# Side-chain preferences of a minibinder for holo-[acyl-carrier-protein] synthase

A lone tryptophan, accompanied by phenylalanines and arginines, marks the binding site on this holo-[acyl-carrier-protein] synthase from the Terrabacteria group.

Target sequence: MIIYGIGTDIVEIDRIKRAMERFPKFVDRLFTIEELAYLESKALKPQHVAGGFSAKEAVLKSMGTGLRNFKWKEIEIIRDEKGKPFVRLNGKAKDYADDNYIGDIHISISHSKNYVTATAVAEISIEKRWMDIESMLIGGNAEGRHCIN

Starting 77-residue minibinder: GEEEQEEKEAEEKRIGYAVIRYARENRPDPEEIREILQALKDGGVSDDFIFNLSIYIFFNVPGDTYDVFVAILDFLN

Modelled complex:
């Protein structure tokens, strides 16, 4: 496994609760229908909403994007049958990951009484990177668009 | 086309960072924030981008940015 990047995020649950109270569309703007089904199964408790949000922030940081015009719904935090969270990228977020040779993104979410933290580890897709390097050598051109650091 | 969309996104990103810099340097009150946001909206910046900007400021800009965040959310509501 080769790491592309690591992101971590910490958020006060009370800040999320106040945002939800102040802006009723807050949750609807951040989460897909599938994500909302999970959060609603947890009664939309602020700690679970904060977990989903913090995970998305950690994923963005692991990708090194900064301020981007991705839609928040393009970064989904999905639960498997055992409740383990995993990342699904769509739209422009997926295009960005593909363009930068980002493979699987692993996440972990933890909370205490007042805080949620999330960590994301993005892998380099060795197969995708190797295919593009081989193509560049055969084609004789190098694209100067890779962010390697 | 896709090239036009990429140029629009780059322009919105430049505008977003300019607003962040202004907010940091000048500490505008809620009414000034509303004026800035209205000017951006009149200039064609989407509500979605304004929302993303508010999230970025609230969670990624050091210091107390809660008043800016609330002002942006109130503007969008």

Every structure and binding outcome here comes from computation rather than experiment. Each variant makes one swap in the incumbent, the best binder so far, and a swap is carried forward only where stated.

## 1. p.Tyr17Asn

Binder Tyr17, in helix 1, rests against target Leu67 and hydrogen-bonds to its backbone. Against the target, p.Tyr17Asn makes for a worse predicted binder. The complex cannot be modelled with confidence, so no contacts are available to explain why.

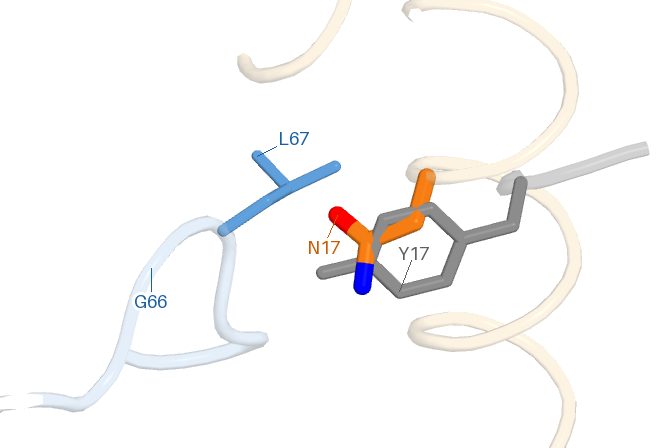
The p.Tyr17Asn swap appears beside target Gly66 and Leu67, with the old side chain gray, the new one orange and target residues blue. The close-ups each come from a single predicted structure, whose polar contacts are dashed; the description keeps to bonds found in a majority of the models.

## 2. p.Val70Asp

Binder Val70, in helix 4, lies against target Arg22. Assuming the binder acquires p.Val70Asp, the complex is expected to be more stable. Aspartate keeps that contact and forms salt bridges with target Arg18 and Arg22, which probably outweigh a hydrogen bond lost between binder Glu12 and target Asn69. This variant becomes the incumbent.

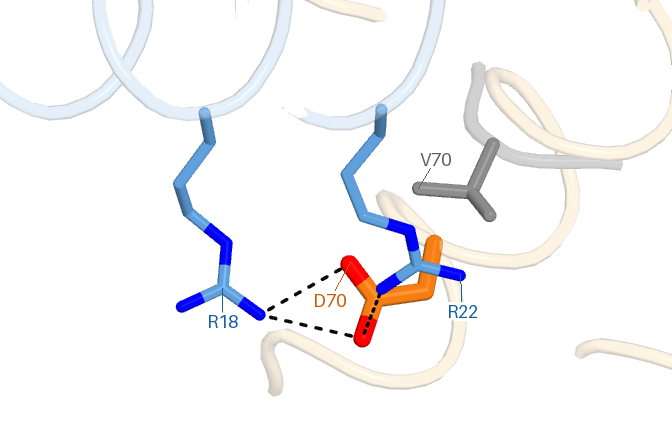
The p.Val70Asp swap is shown with target Arg18 and Arg22.

## 3. p.Asp64Ile

Binder Asp64 occupies a loop and has no lasting target contact. In the model, p.Asp64Ile probably leaves the binder holding the target more tightly. The backbone of Ile64 hydrogen-bonds to target Arg15, and binder Asn60 gains a hydrogen bond to target Glu57, suggesting an indirect effect on how the binder sits. The swap is carried forward.

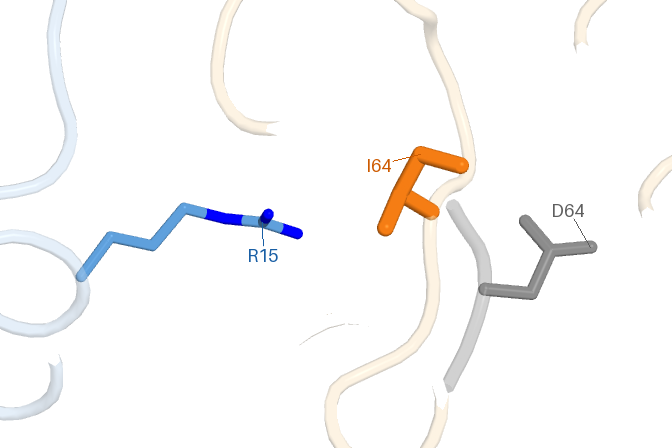
The p.Asp64Ile swap appears near target Arg15, with the old binder superimposed on the new pose.

## 4. p.Asp70His

Binder Asp70 pairs with target Arg18 and Arg22. The p.Asp70His change seems to hurt predicted binding. Histidine still touches Arg22, but both salt bridges disappear, so the missing negative charge is the likely cause.

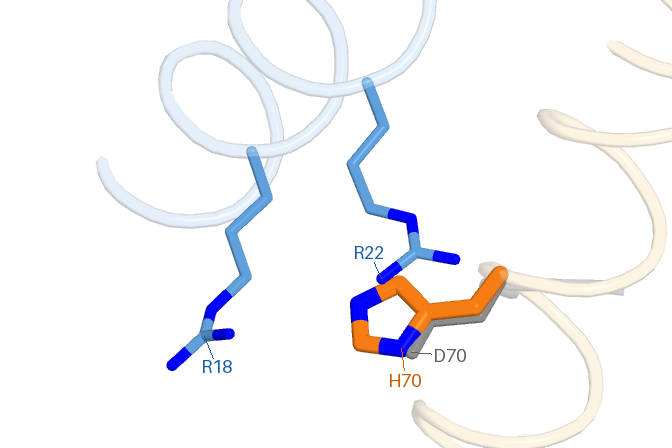
Target Arg18 and Arg22 accompany the p.Asp70His swap.

## 5. p.Glu31Asp

Binder Glu31, in helix 2, has no consistent partner on the target. As a result of p.Glu31Asp, computed affinity is neither gained nor lost. The shorter acid also lacks a partner, which presumably makes its length unimportant.

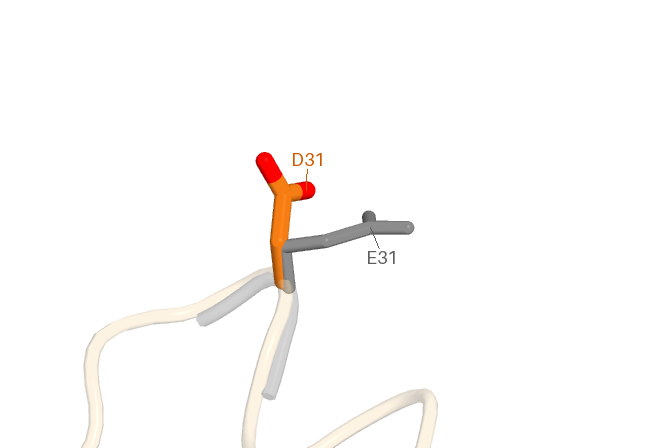
The p.Glu31Asp swap has no target residue near enough to draw.

## 6. p.Asn52Asp

Binder Asn52, in helix 3, hydrogen-bonds to target Trp72 and the backbone of target Arg68 and Phe70. With p.Asn52Asp in place, the target is predicted to be engaged about as well as by the incumbent. Aspartate lacks the amide donor and keeps only the Trp72 bond, suggesting that the backbone bonds are dispensable.

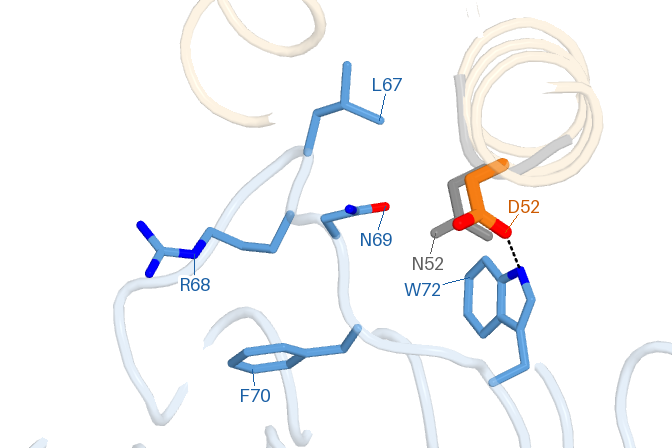
The p.Asn52Asp swap is shown with target Leu67 to Phe70 and Trp72.

## 7. p.Asn60Glu

Binder Asn60, in helix 3, hydrogen-bonds to target Glu57. In the model, p.Asn60Glu makes for an essentially unchanged binder. Glutamate forms a salt bridge with target Lys61 but approaches the target's acidic Asp9 and Glu57, so attraction and repulsion may cancel.

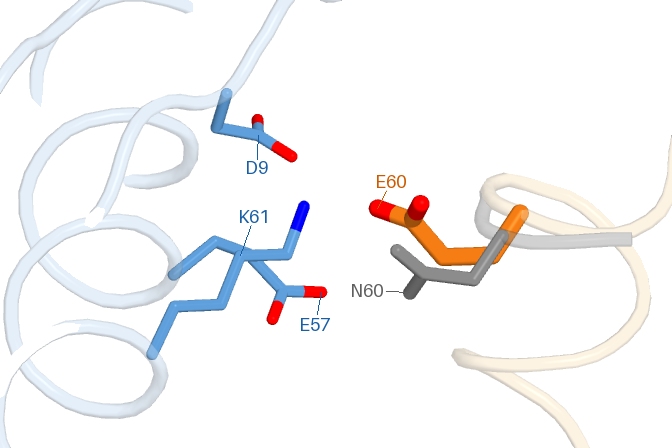
Target Asp9, Glu57 and Lys61 accompany the p.Asn60Glu swap.

## 8. p.Phe58Ile

Binder Phe58, in helix 3, hydrogen-bonds through its backbone to target Arg15. Assuming the binder acquires p.Phe58Ile, the complex is predicted to be far more stable. That bond persists, binder Leu73 gains contact with target Phe23, and binder Ile64 loses its bond to Arg15. A smaller side chain may let the helices settle better, although the contacts do not explain so large a gain. This variant becomes the incumbent.

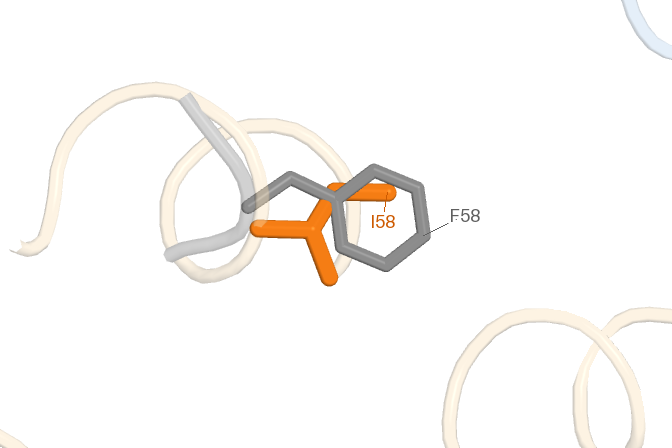
The p.Phe58Ile swap has no target residue within drawing range.

## 9. p.Phe59Tyr

Binder Phe59, in helix 3, nestles among target Val11, Arg15, Ile16, Phe26 and Phe53. Probably, p.Phe59Tyr leaves the modelled binder holding the target less tightly. Tyrosine adds a hydrogen bond to the Arg15 backbone but loses touch with Phe26. This largely nonpolar pocket apparently accommodates a hydroxyl poorly.

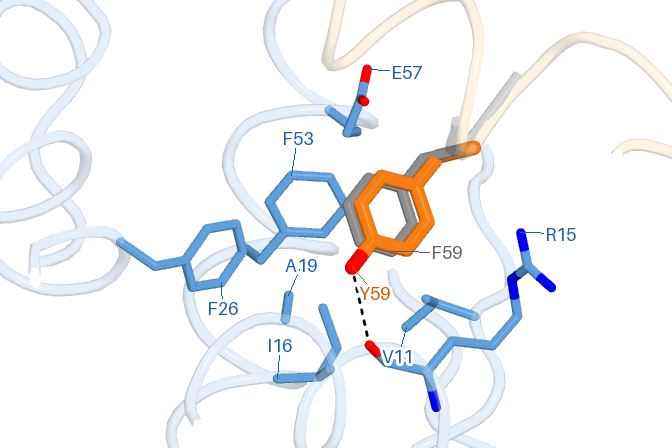
The p.Phe59Tyr swap appears among target residues including Val11, Arg15, Ile16, Phe26 and Phe53.

## 10. p.Asp47Glu

Binder Asp47, in helix 3, only grazes target Arg29. The p.Asp47Glu change seems to do nothing to predicted binding. The contact stays marginal, so the extra reach apparently offers little.

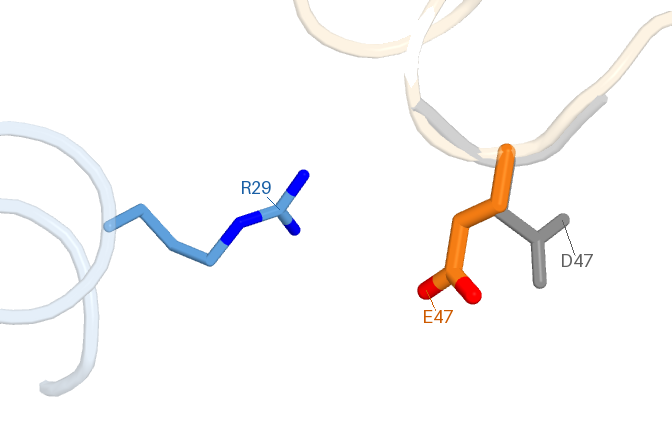
The p.Asp47Glu swap is shown with target Arg29.

## 11. p.Phe51Gln

Binder Phe51, in helix 3, fits against target Phe23, Arg29, Leu30 and Trp72. As a result of p.Phe51Gln, predicted affinity is lost. Glutamine retains only Arg29, and its new hydrogen bond there probably cannot replace the ring's hydrophobic contacts.

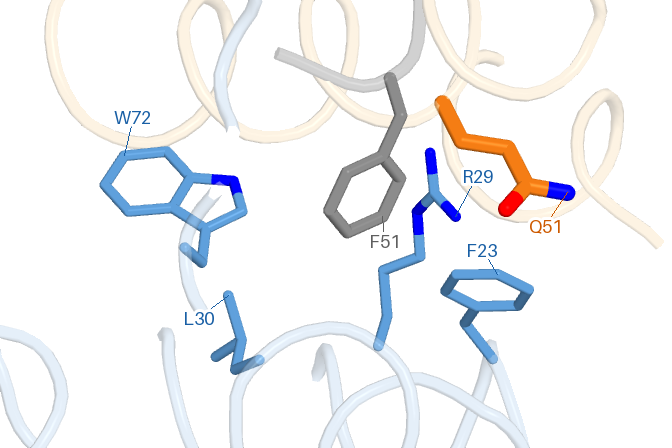
Target Phe23, Arg29, Leu30 and Trp72 accompany the p.Phe51Gln swap.

## 12. p.Leu73Met

Binder Leu73, in helix 4, touches target Ala19, Arg22 and Phe23. With p.Leu73Met in place, modelled engagement roughly matches the incumbent's. Methionine keeps these neighbours and reaches target Phe26, apparently serving as an equivalent flexible, nonpolar filler.

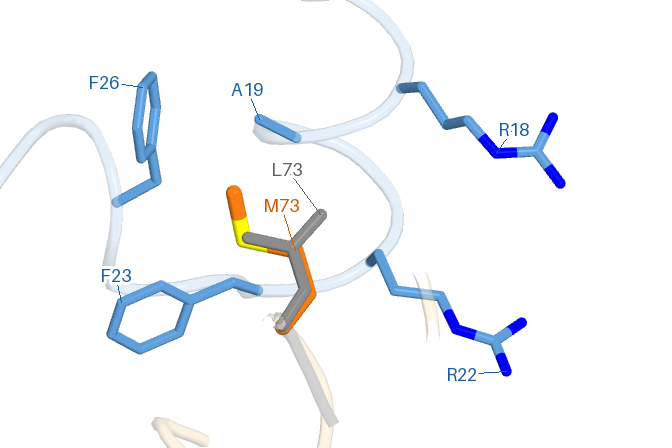
The p.Leu73Met swap appears with target Arg18, Ala19, Arg22, Phe23 and Phe26.

## 13. p.Asn60Asp

Binder Asn60 offers target Glu57 a neutral hydrogen-bonding partner. Against the target, p.Asn60Asp makes for a binder of similar predicted strength. Like glutamate, aspartate pairs with target Lys61 while nearing target Asp9 and Glu57, plausibly the same electrostatic trade.

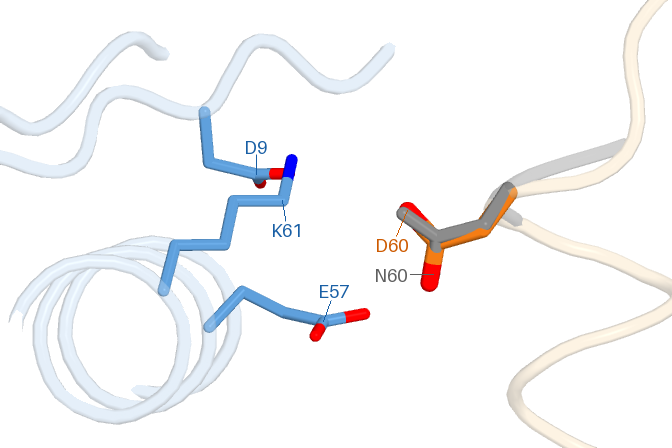
The p.Asn60Asp swap is shown with target Asp9, Glu57 and Lys61.

## 14. p.Tyr17Thr

Binder Tyr17 still leans on target Leu67 and bonds to its backbone. Assuming the binder acquires p.Tyr17Thr, the complex is expected to be about as stable as before. Threonine scarcely reaches Leu67, but binder Ile20 now contacts that residue and may compensate.

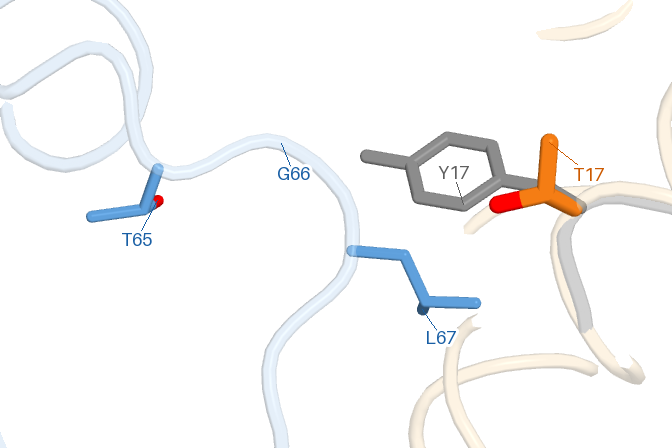
Target Thr65, Gly66 and Leu67 accompany the p.Tyr17Thr swap.

## 15. p.Ile64Val

Binder Ile64 now only brushes target Arg15. Probably, p.Ile64Val leaves predicted binding just as tight. Valine makes the same glancing contact, suggesting that isoleucine's extra carbon contributes little.

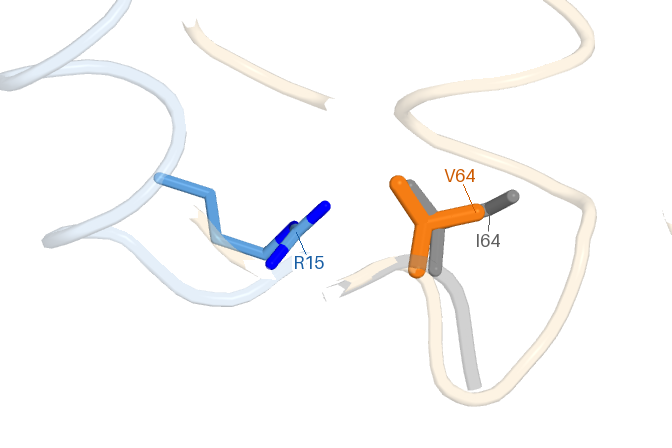
The p.Ile64Val swap appears near target Arg15.

## 16. p.Asp70Trp

Binder Asp70 holds salt bridges to target Arg18 and Arg22. As a result of p.Asp70Trp, computed affinity falls. Tryptophan lies against Arg22 but, like valine and histidine, forms no salt bridge. Bulk appears to be no substitute for charge here.

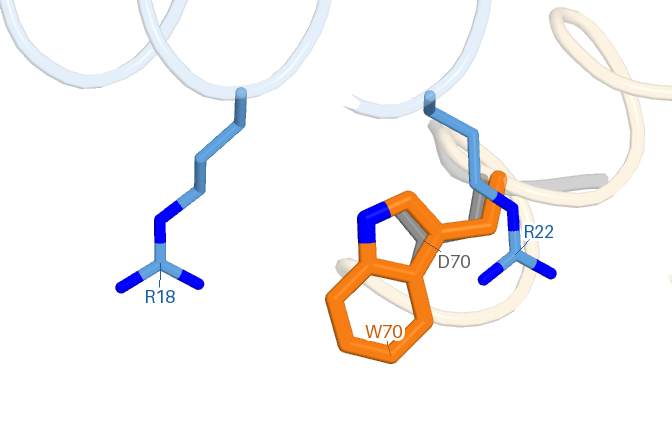
The p.Asp70Trp swap is shown with target Arg18 and Arg22.

## 17. p.Tyr17Asn

Binder Tyr17 keeps its packing and hydrogen bond with target Leu67 in the current incumbent. With p.Tyr17Asn in this background, predicted engagement is about as good as the incumbent's. Asparagine hardly meets Leu67, while binder Glu9 gains contact with target Asn69. The contrast with variant 1 suggests that improvements elsewhere make the tyrosine dispensable.

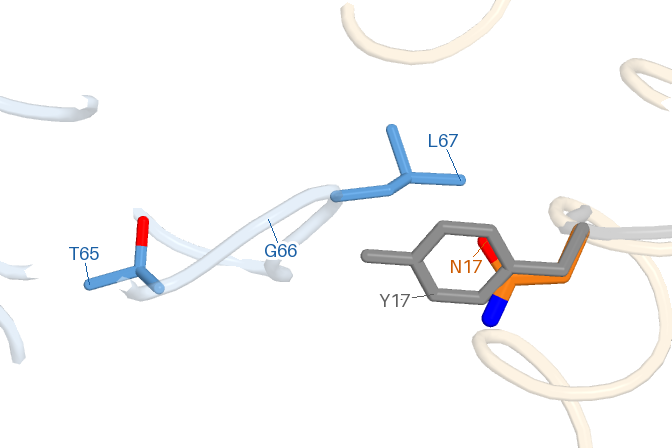
Target Thr65, Gly66 and Leu67 accompany the p.Tyr17Asn swap.

## 18. p.Leu73Tyr

Binder Leu73 sits against target Ala19, Arg22 and Phe23. In the model, p.Leu73Tyr makes for a worse binder. Tyrosine reaches the same residues as methionine, including target Phe26, so contacts alone do not explain the loss. Its rigid ring or polar hydroxyl may fit less comfortably.

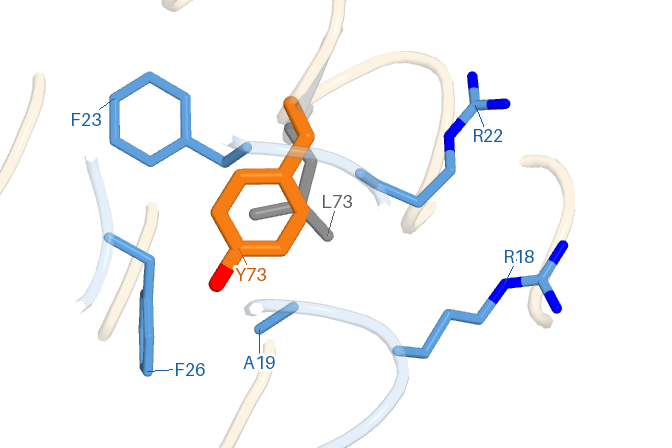
The p.Leu73Tyr swap appears with target Arg18, Ala19, Arg22, Phe23 and Phe26.

## What the target wants from a binder

The best design is variant 8, which combines p.Val70Asp, p.Asp64Ile and p.Phe58Ile. Its interface is modelled with confidence, and its predicted binding is far better than that of the start.

Final sequence: GEEEQEEKEAEEKRIGYAVIRYARENRPDPEEIREILQALKDGGVSDDFIFNLSIYIIFNVPGITYDVFDAILDFLN

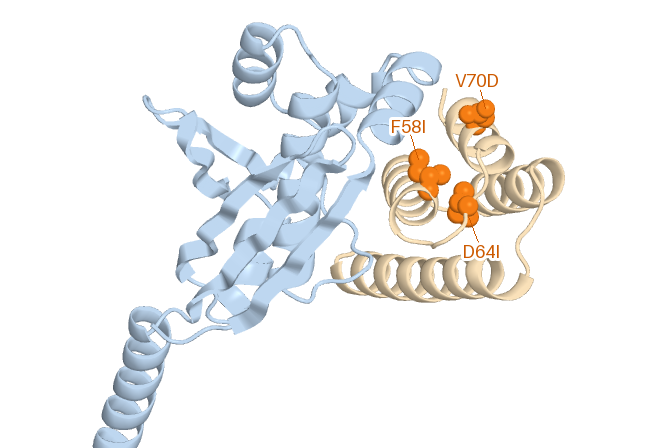
The final complex shows the target in pale blue and the binder in pale orange, with side chains that differ from the start as orange spheres.

Binder helices 3 and 4 carry most of the interface. On helix 3, the predictions favor phenylalanine at positions 51 and 59, which join binder Ile55 in covering the nonpolar surface around target Phe26, Phe53 and Trp72. On helix 4, they favor aspartate at 70, facing target Arg18 and Arg22, and leucine or methionine at 73. For less evident reasons, they prefer isoleucine to phenylalanine at binder position 58, and a branched nonpolar residue to aspartate at 64.

Binder positions 31, 47, 52 and 60 tolerate the acidic swaps tried without benefit, and binder Tyr17 appears to matter only in the starting background. The predictions argue against polar replacements at 51 or 59, tyrosine at 73, and loss of the negative charge at 70.